# Reading a minibinder's interface with NADH-quinone oxidoreductase

The binder covers a patch of Coprothermobacter NADH-quinone oxidoreductase made of sheet strands, neighbouring helices and loops, where aromatic and aliphatic side chains mingle with charged ones. All structures and binding effects here are computed, not measured.

Target: MSLLPGVEQSKLQRYGLNGEGEREIVDVDVLKLLEFITDFKDVLRFITITAYPEEDRLFMQYHFSYGNWVCSLKLPVPEDKTVPSITPLLPAADWAEREIMDLFDIKFSNHPRPKRLIIPDDAKRGIYLDF

Starting binder, a helical protein of 85 residues: MSRKEELENARNITLYNFAFHFARDQGKDPDEASLIAQNFLEAVAGLSFEEQLEIMKELKKEYKNKELAERLVKHFEEILEEYKQ

Predicted complex (target, then binder):
């Protein structure tokens, strides 16, 4: 039985999650990501979004927690570097998405605040990718 | 979400991402980097904004990607400046 009170085990299983151990990582596509947020945004705590290159493509991970358990959703970034924003569903994601735009030049469709975060508009984006 | 809550959220996101990218910069794979970042966030959670900034500045000295480190520290400094208002 899960150590996550208030979290339905059947919903976790939908995503291949057991609710056990310190950390679980699962692969998702955009549809699964949005379904996950709808299912769990009121019971899991949003931590952040990270991005990184792996071989010849970009990946993002969306990190959530419940107590000491962390759930990370791994999403491959499309070649056009556009992913839907989750900020309309989860306002806490705003800063994380804007920082990702800044560091990786990833675009978030339907982001409610598309302005640059804290870097001047003439500053280079995607500086991580130059490294 | 109140402005104060937004700034606290941005604070924690920036700390996490600083440690994540530091670990990546030091050769850790993404899963290891995520664990290191989570542990870092927990380790500094009780410190003041200013104490956290000082730790970031010390770690910045070890970053190979200096421009990334400078930008992340600048993000955190800007959050701190606004939080003090």
């Amino acid at each position: 039985m899960s150590l996550l009170p208030g979290v339905e085990q059947s919903k976790l299983q939908r995503y291949g999650l057991n609710g056990e151990g310190e950390r679980e990582i699962v692969d998702v596509d955009v549809l699964k990501l949005l379904e996950f947020i709808t299912d769990f945004k009121d019971v899991l705590r949003f931590i952040t979004i990270t991005a990184y290159p792996e071989e010849d493509r970009l990946f993002m991970q969306y990190h959530f927690s419940y107590g000491n358990w962390v759930c990370s959703l791994k999403l491959p970034v499309p070649e056009d570097k556009t992913v839907p924003s989750i900020t309309p569903l989860l306002p806490a994601a705003d800063w994380a998405e804007r920082e990702i735009m800044d560091l990786f030049d990833i675009k978030f469709s339907n982001h409610p605040r598309p302005k640059r975060l804290i870097i001047p508009d003439d500053a280079k984006r995607g500086i991580y990718l130059d490294f | 979400m109140s402005r104060k809550e937004e700034l606290e959220n941005a604070r924690n996101i920036t700390l996490y991402n600083f440690a994540f990218h530091f670990a990546r910069d030091q050769g850790k794979d993404p899963d290891e980097a995520s664990l290191i970042a989570q542990n870092f966030l927990e380790a500094v959670a009780g410190l003041s904004f200013e104490e956290q900034l000082e730790i970031m500045k010390e770690l910045k000295k070890e970053y190979k990607n200096k421009e990334l480190a400078e930008r992340l520290v600048k993000h955190f400094e800007e959050i701190l400046e606004e939080y003090k208002q």

Every swap is made in the binder. Each candidate builds on, and is compared with, the current lead, initially the starting binder.

## Y16S, S34I and R71I

Problem: Binder Y16 lies against target I47, T48 and T50, S34 hydrogen-bonds to target R23, and R71 forms a salt bridge with target D102. Do Y16S, S34I and R71I tighten or loosen binding?

Solution: Seemingly neither, in the prediction, so the lead stands. S16 makes little contact and the salt bridge disappears, while I34 meets target R23 and H63. Gains and losses may cancel.

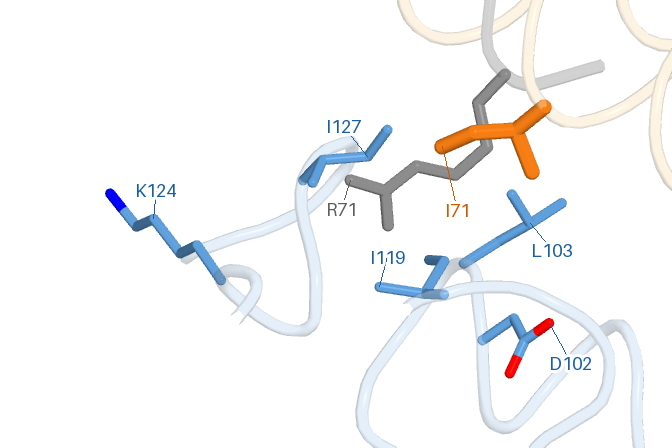
R71I near target D102, I119 and I127, with the old side chain gray, the new one orange and target residues blue. Here and below, any dashes link polar atoms that lie close in one sampled model; the text follows the consensus of the predictions, so the two can differ.

## S34T

Problem: Binder S34, in helix 2, hydrogen-bonds to target R23. How would you describe the impact of S34T?

Solution: Positive, the model suggests, and this becomes the current lead. Threonine trades the hydrogen bond for packing against R23, so its extra methyl group probably fills useful space.

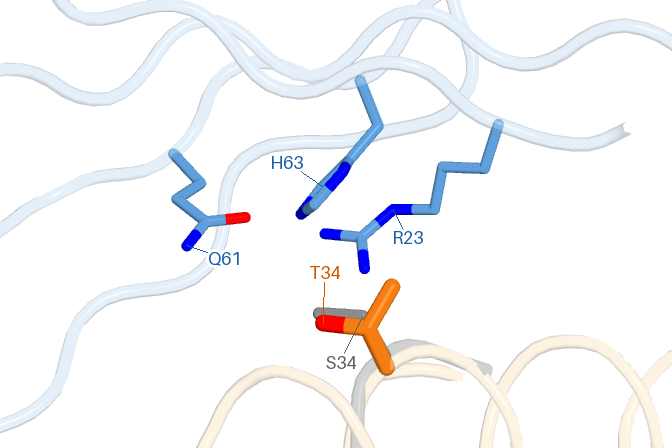
S34T near target R23, Q61 and H63.

## Q38L

Problem: Binder Q38 rests on target V70. Suppose Q38L were present. Would binding be poorer?

Solution: No, it is predicted to be about as good, and the lead stays. Leucine also reaches target I47, but binder Y16 lets go of that residue, perhaps offsetting the gain.

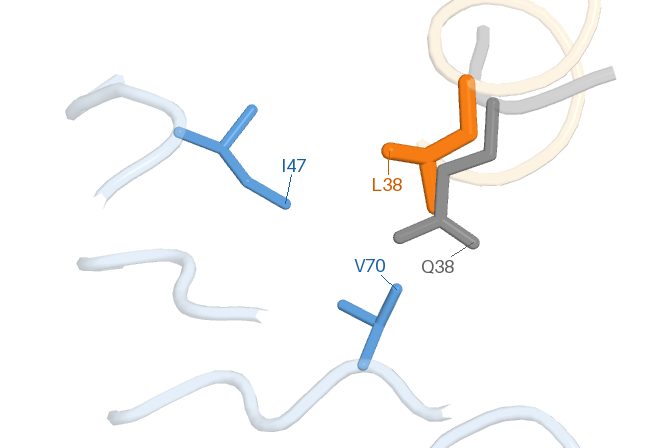
Q38L near target I47 and V70.

## P30L

Problem: Binder P30 sits against target Y52. With P30L, is binding tightened or loosened?

Solution: Greatly loosened, by the look of the model, so the swap is dropped. Leucine touches target Y52 and Q61, but may lack the compact rigidity that proline brings to this end of helix 2.

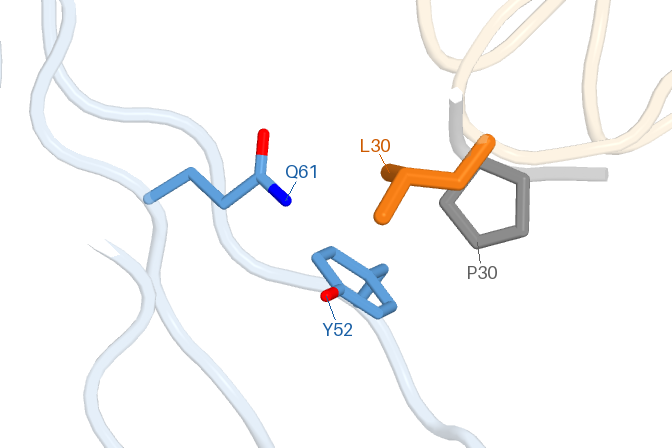
P30L near target Y52 and Q61.

## E6Q, N17L and H21N

Problem: In helix 1, binder E6 grazes target R113, N17 hydrogen-bonds to target E99, and H21 contacts target F104. What is the impact of E6Q, N17L and H21N?

Solution: Most likely positive, as computed, and all three enter the current lead. L17 packs against target T50 and E99, while Q6 and N21 touch little. Binder H75 gains hydrogen bonds to target E99 and D102. No single swap can claim the credit.

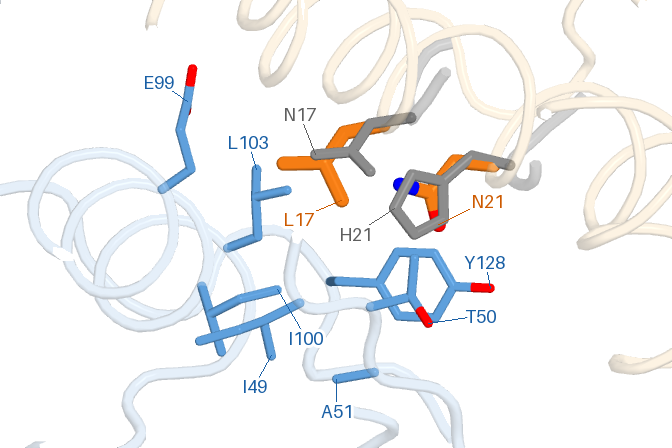
N17L and H21N near target T50, A51, E99 and L103.

## Y16K, N21A and E67M

Problem: Binder Y16 covers target I47, T48 and T50, N21 brushes target A51, L103 and Y128, and E67 contacts target I127. Would Y16K, N21A and E67M make a poorer binder?

Solution: Yes, a far poorer one in the prediction, and the lead is kept. No reliable bound arrangement emerges. Lysine may suit that uncharged patch badly, but the swaps cannot be separated.

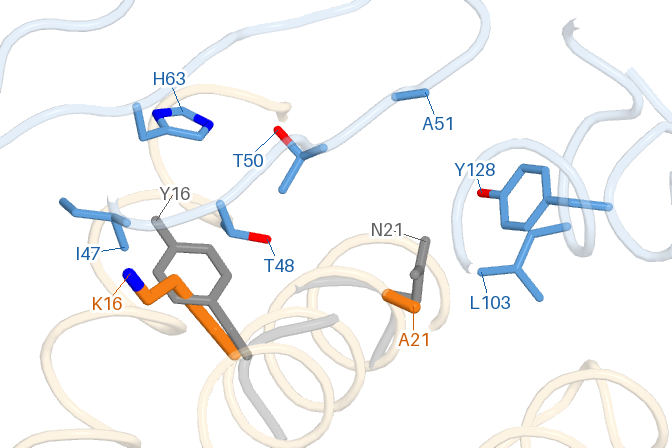
Y16K and N21A, overlaid on the earlier pose, near target I47, T48, T50 and Y128.

## T34L

Problem: Binder T34 leans on target R23. Does T34L tighten or loosen binding?

Solution: Predicted binding loosens sharply, so threonine stays. The model cannot place this candidate confidently. Isoleucine was tolerated here alongside other swaps, so leucine's shape may matter as well as its size.

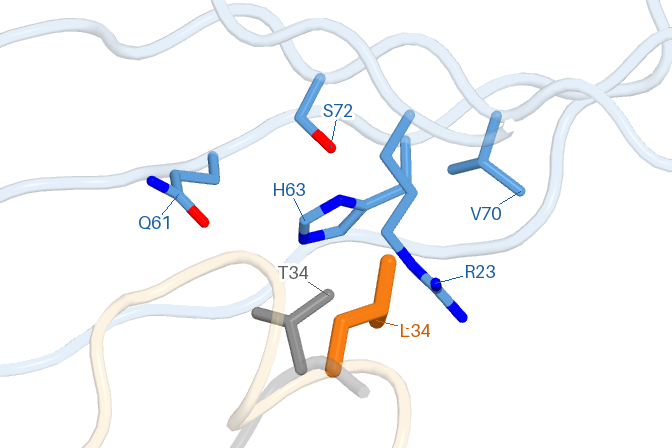
T34L near target R23, Q61 and H63.

## I13T

Problem: Binder I13 nestles against target W95 and A96. How would you rate the impact of I13T?

Solution: Negative, according to the model, and isoleucine remains. Threonine keeps both neighbours, but a smaller, polar side chain probably covers this hydrophobic spot less well.

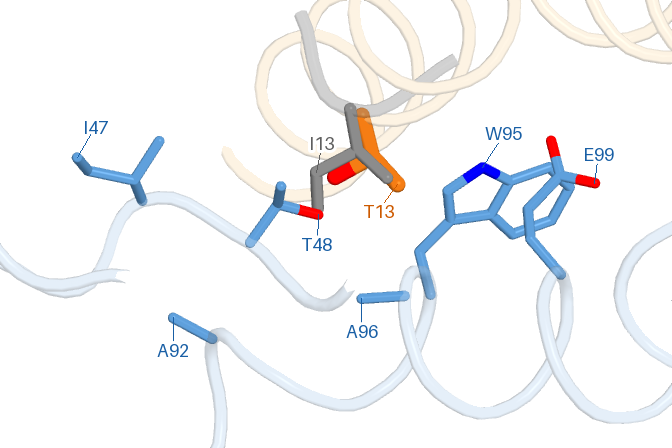
I13T near target W95 and A96.

## T34S

Problem: Binder T34 packs against target R23. Suppose T34S were present. Would binding suffer?

Solution: Yes, it is expected to be poorer, so the lead holds. Serine regains its hydrogen bond to R23, which apparently counts for less than threonine's packing.

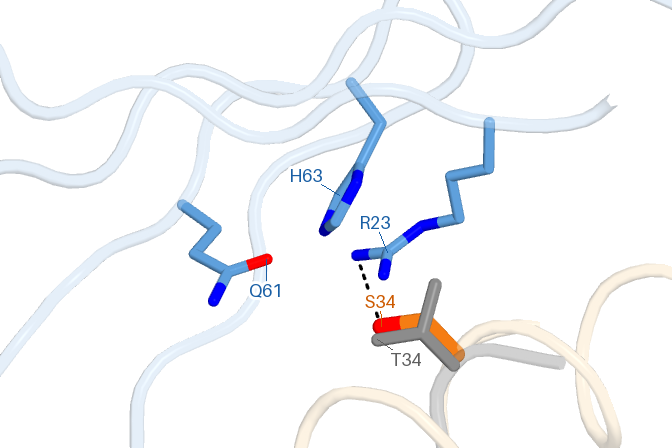
T34S near target R23, Q61 and H63.

## L17N, F20Y and D31P

Problem: Binder L17 contacts target T50 and E99, F20 lies on target T50 and Y52, and D31 pairs with target R23. Do L17N, F20Y and D31P tighten or loosen binding?

Solution: They loosen it greatly in the prediction and are discarded. No dependable pose remains. Proline cannot form the salt bridge and may distort helix 2, though the other swaps could share the blame.

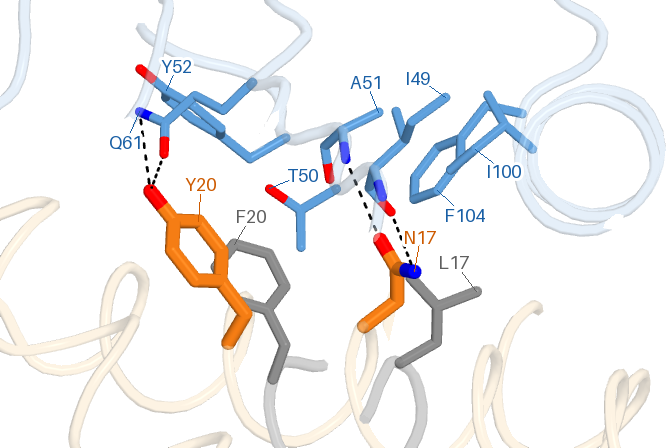
L17N and F20Y near target T50, Y52 and F104.

## N21H

Problem: Binder N21 only skims target A51, L103 and Y128. What is the impact of N21H?

Solution: Negligible, as modelled, so asparagine stays. Histidine reaches target F104 and Y128, while binder R24 loses its hydrogen bond to the backbone of target P53. The earlier three-swap gain therefore probably owed little to position 21.

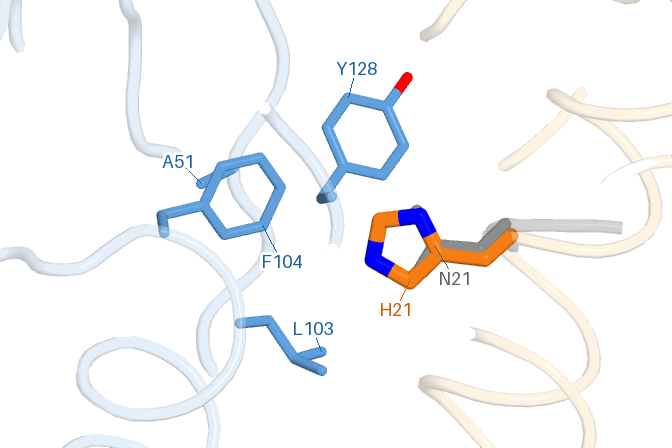
N21H near target F104 and Y128.

## P30I

Problem: Binder P30 contacts target Y52. Would P30I make a poorer binder?

Solution: Yes, far poorer by prediction, and proline is retained. The candidate has no trustworthy pose. Like the leucine result, this suggests that hydrophobic bulk cannot replace proline's ring.

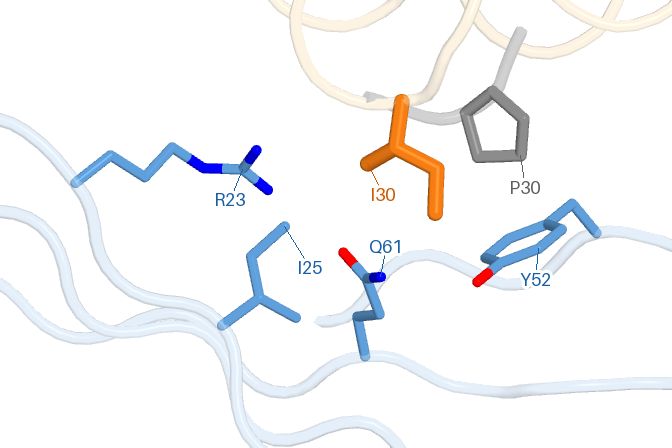
P30I near target R23, I25, Y52 and Q61.

## L17A

Problem: Binder L17 sits against target T50 and E99. With L17A, is binding tightened or loosened?

Solution: Tightened, by the look of the model, making this the current lead. Alanine hardly reaches E99, yet binder Q38, R71 and L72 gain contacts with target V70, L103 and E99, respectively. Less bulk may let the surrounding helices settle closer.

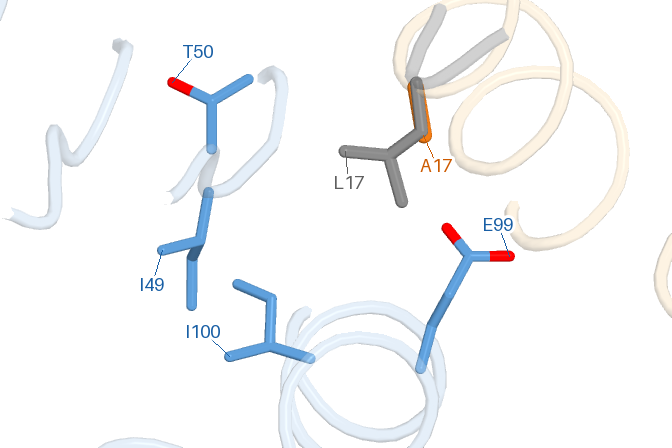
L17A near target T50, E99 and I100.

## M1L, R24H and I79V

Problem: Binder M1 touches target A92, R24 hydrogen-bonds to the backbone of target P53, and I79 rests on target W95. How would you describe the impact of M1L, R24H and I79V?

Solution: Strongly negative in the prediction, so none is kept. No convincing complex forms. Shorter side chains might fall short of their partners, but which swap matters is unresolved.

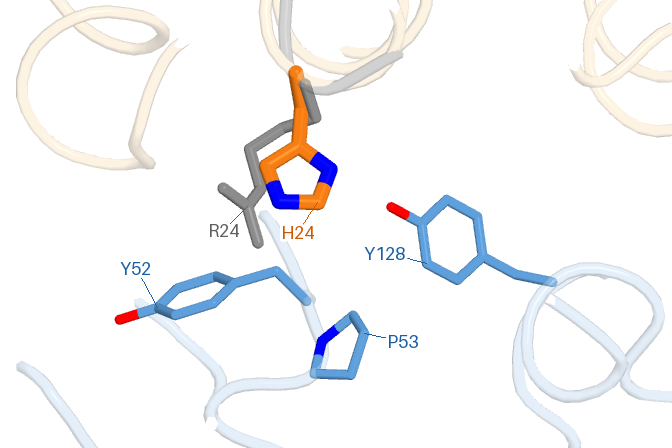
R24H, overlaid on the earlier pose, near target Y52, P53 and Y128.

## Y16T, H75M and I79V

Problem: Binder Y16 covers target I47, T48 and T50, H75 hydrogen-bonds to target E99 and D102, and I79 touches target W95. With Y16T, H75M and I79V, would binding be poorer?

Solution: Yes, much poorer as computed, and the lead stands. T16 scarcely reaches T48, M75 packs without hydrogen-bonding, and V79 still touches W95. Losing both aromatic coverage and polar partners for the acids could explain the combined result.

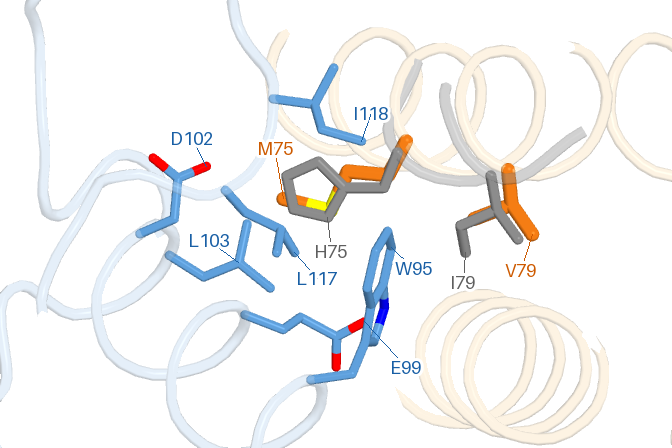
H75M and I79V near target W95, E99 and D102.

## R3W

Problem: Binder R3 lies near the likewise positive target R113. Does R3W tighten or loosen binding?

Solution: Seemingly neither, in the model, so arginine stays. Tryptophan finds no lasting contact, and the repulsion it removes was probably weak.

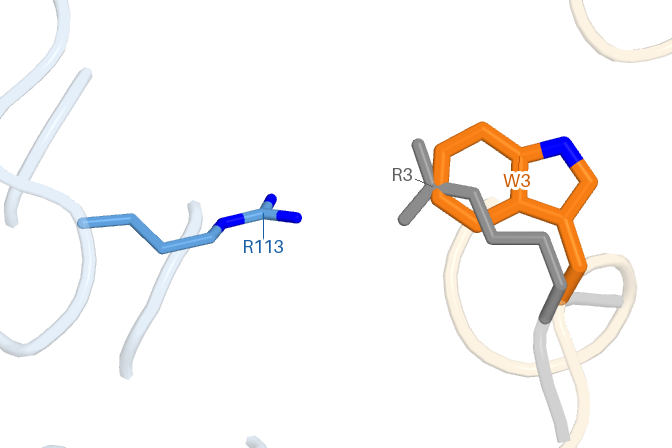
R3W near target R113.

## I79Y

Problem: Binder I79, in helix 4, packs against target W95. What is the impact of I79Y?

Solution: It is predicted to be strongly negative, and the swap is dropped. Tyrosine still touches W95, but binder T14 loses its hydrogen bonds to target W95 and E99. The larger ring probably crowds this junction.

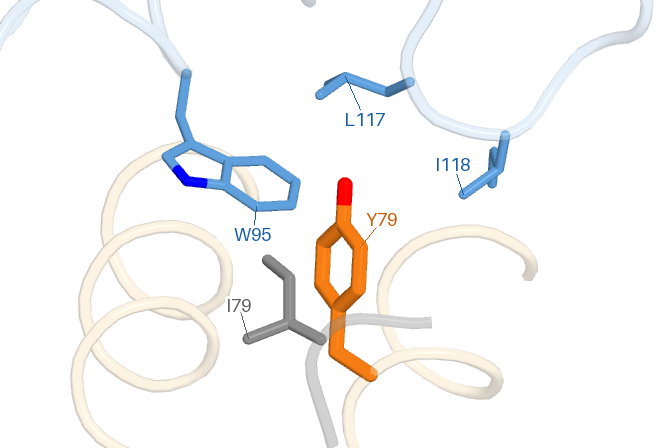
I79Y near target W95, L117 and I118.

## E78F

Problem: Binder E78 lightly brushes target L117 and I118. Suppose E78F were present. Would binding be poorer?

Solution: Yes, far poorer in the model, so glutamate remains. Phenylalanine packs against I118, but the binder shifts position. That local contact may come at the expense of the wider fit.

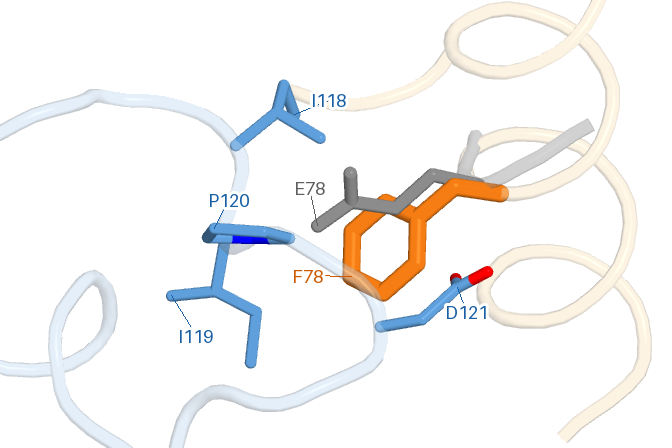
E78F, with the old binder overlaid on the new pose, near target I118, I119 and P120.

## A17V

Problem: Binder A17 just grazes target E99. With A17V, is binding tightened or loosened?

Solution: Loosened, the prediction suggests, so alanine stays. Valine skims target T48, I49, E99 and L103, while binder N9 loses its hydrogen bond to the backbone of target A92. Even modest extra bulk seems to hinder seating here.

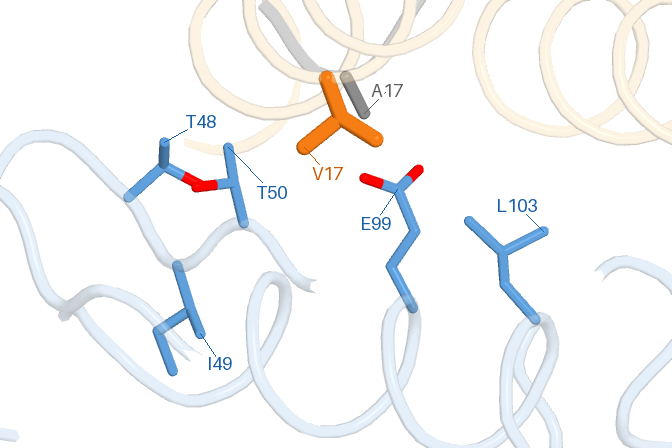
A17V near target T48, I49, E99 and L103.

## What this target wants from a binder

The best design carries E6Q, N17A, H21N and S34T. It is predicted to bind far better than the starting binder, with a confidently modelled interface.

Final binder: MSRKEQLENARNITLYAFAFNFARDQGKDPDEATLIAQNFLEAVAGLSFEEQLEIMKELKKEYKNKELAERLVKHFEEILEEYKQ

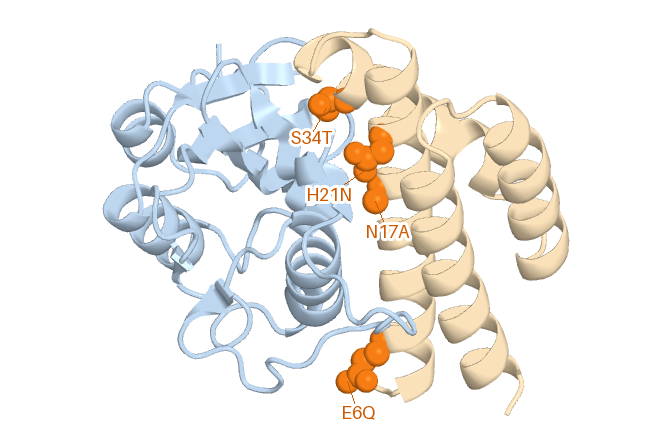
The final complex, with the target pale blue, the binder pale orange and side chains that differ from the start as orange spheres.

Around target W95, the predictions favor isoleucine at binder position 13 over polar threonine, and at 79 over bulky tyrosine. Near target E99, they favor a small alanine at 17. On the sheet, they favor proline at 30 against target Y52 and threonine at 34 against target R23.

The best model also keeps binder Y16 and F20 on the sheet, T14 and H75 hydrogen-bonded to target E99, and salt bridges from binder D31 to target R23 and from binder R71 to target D102. None of these was swapped alone, so their individual worth is uncertain.

Binder positions 3, 21 and 38 tolerate the single swaps tried. The predictions disfavor leucine or isoleucine at 30, leucine at 34 and phenylalanine at 78. Overall, they favor side chains that fit the available space over those that merely add contacts.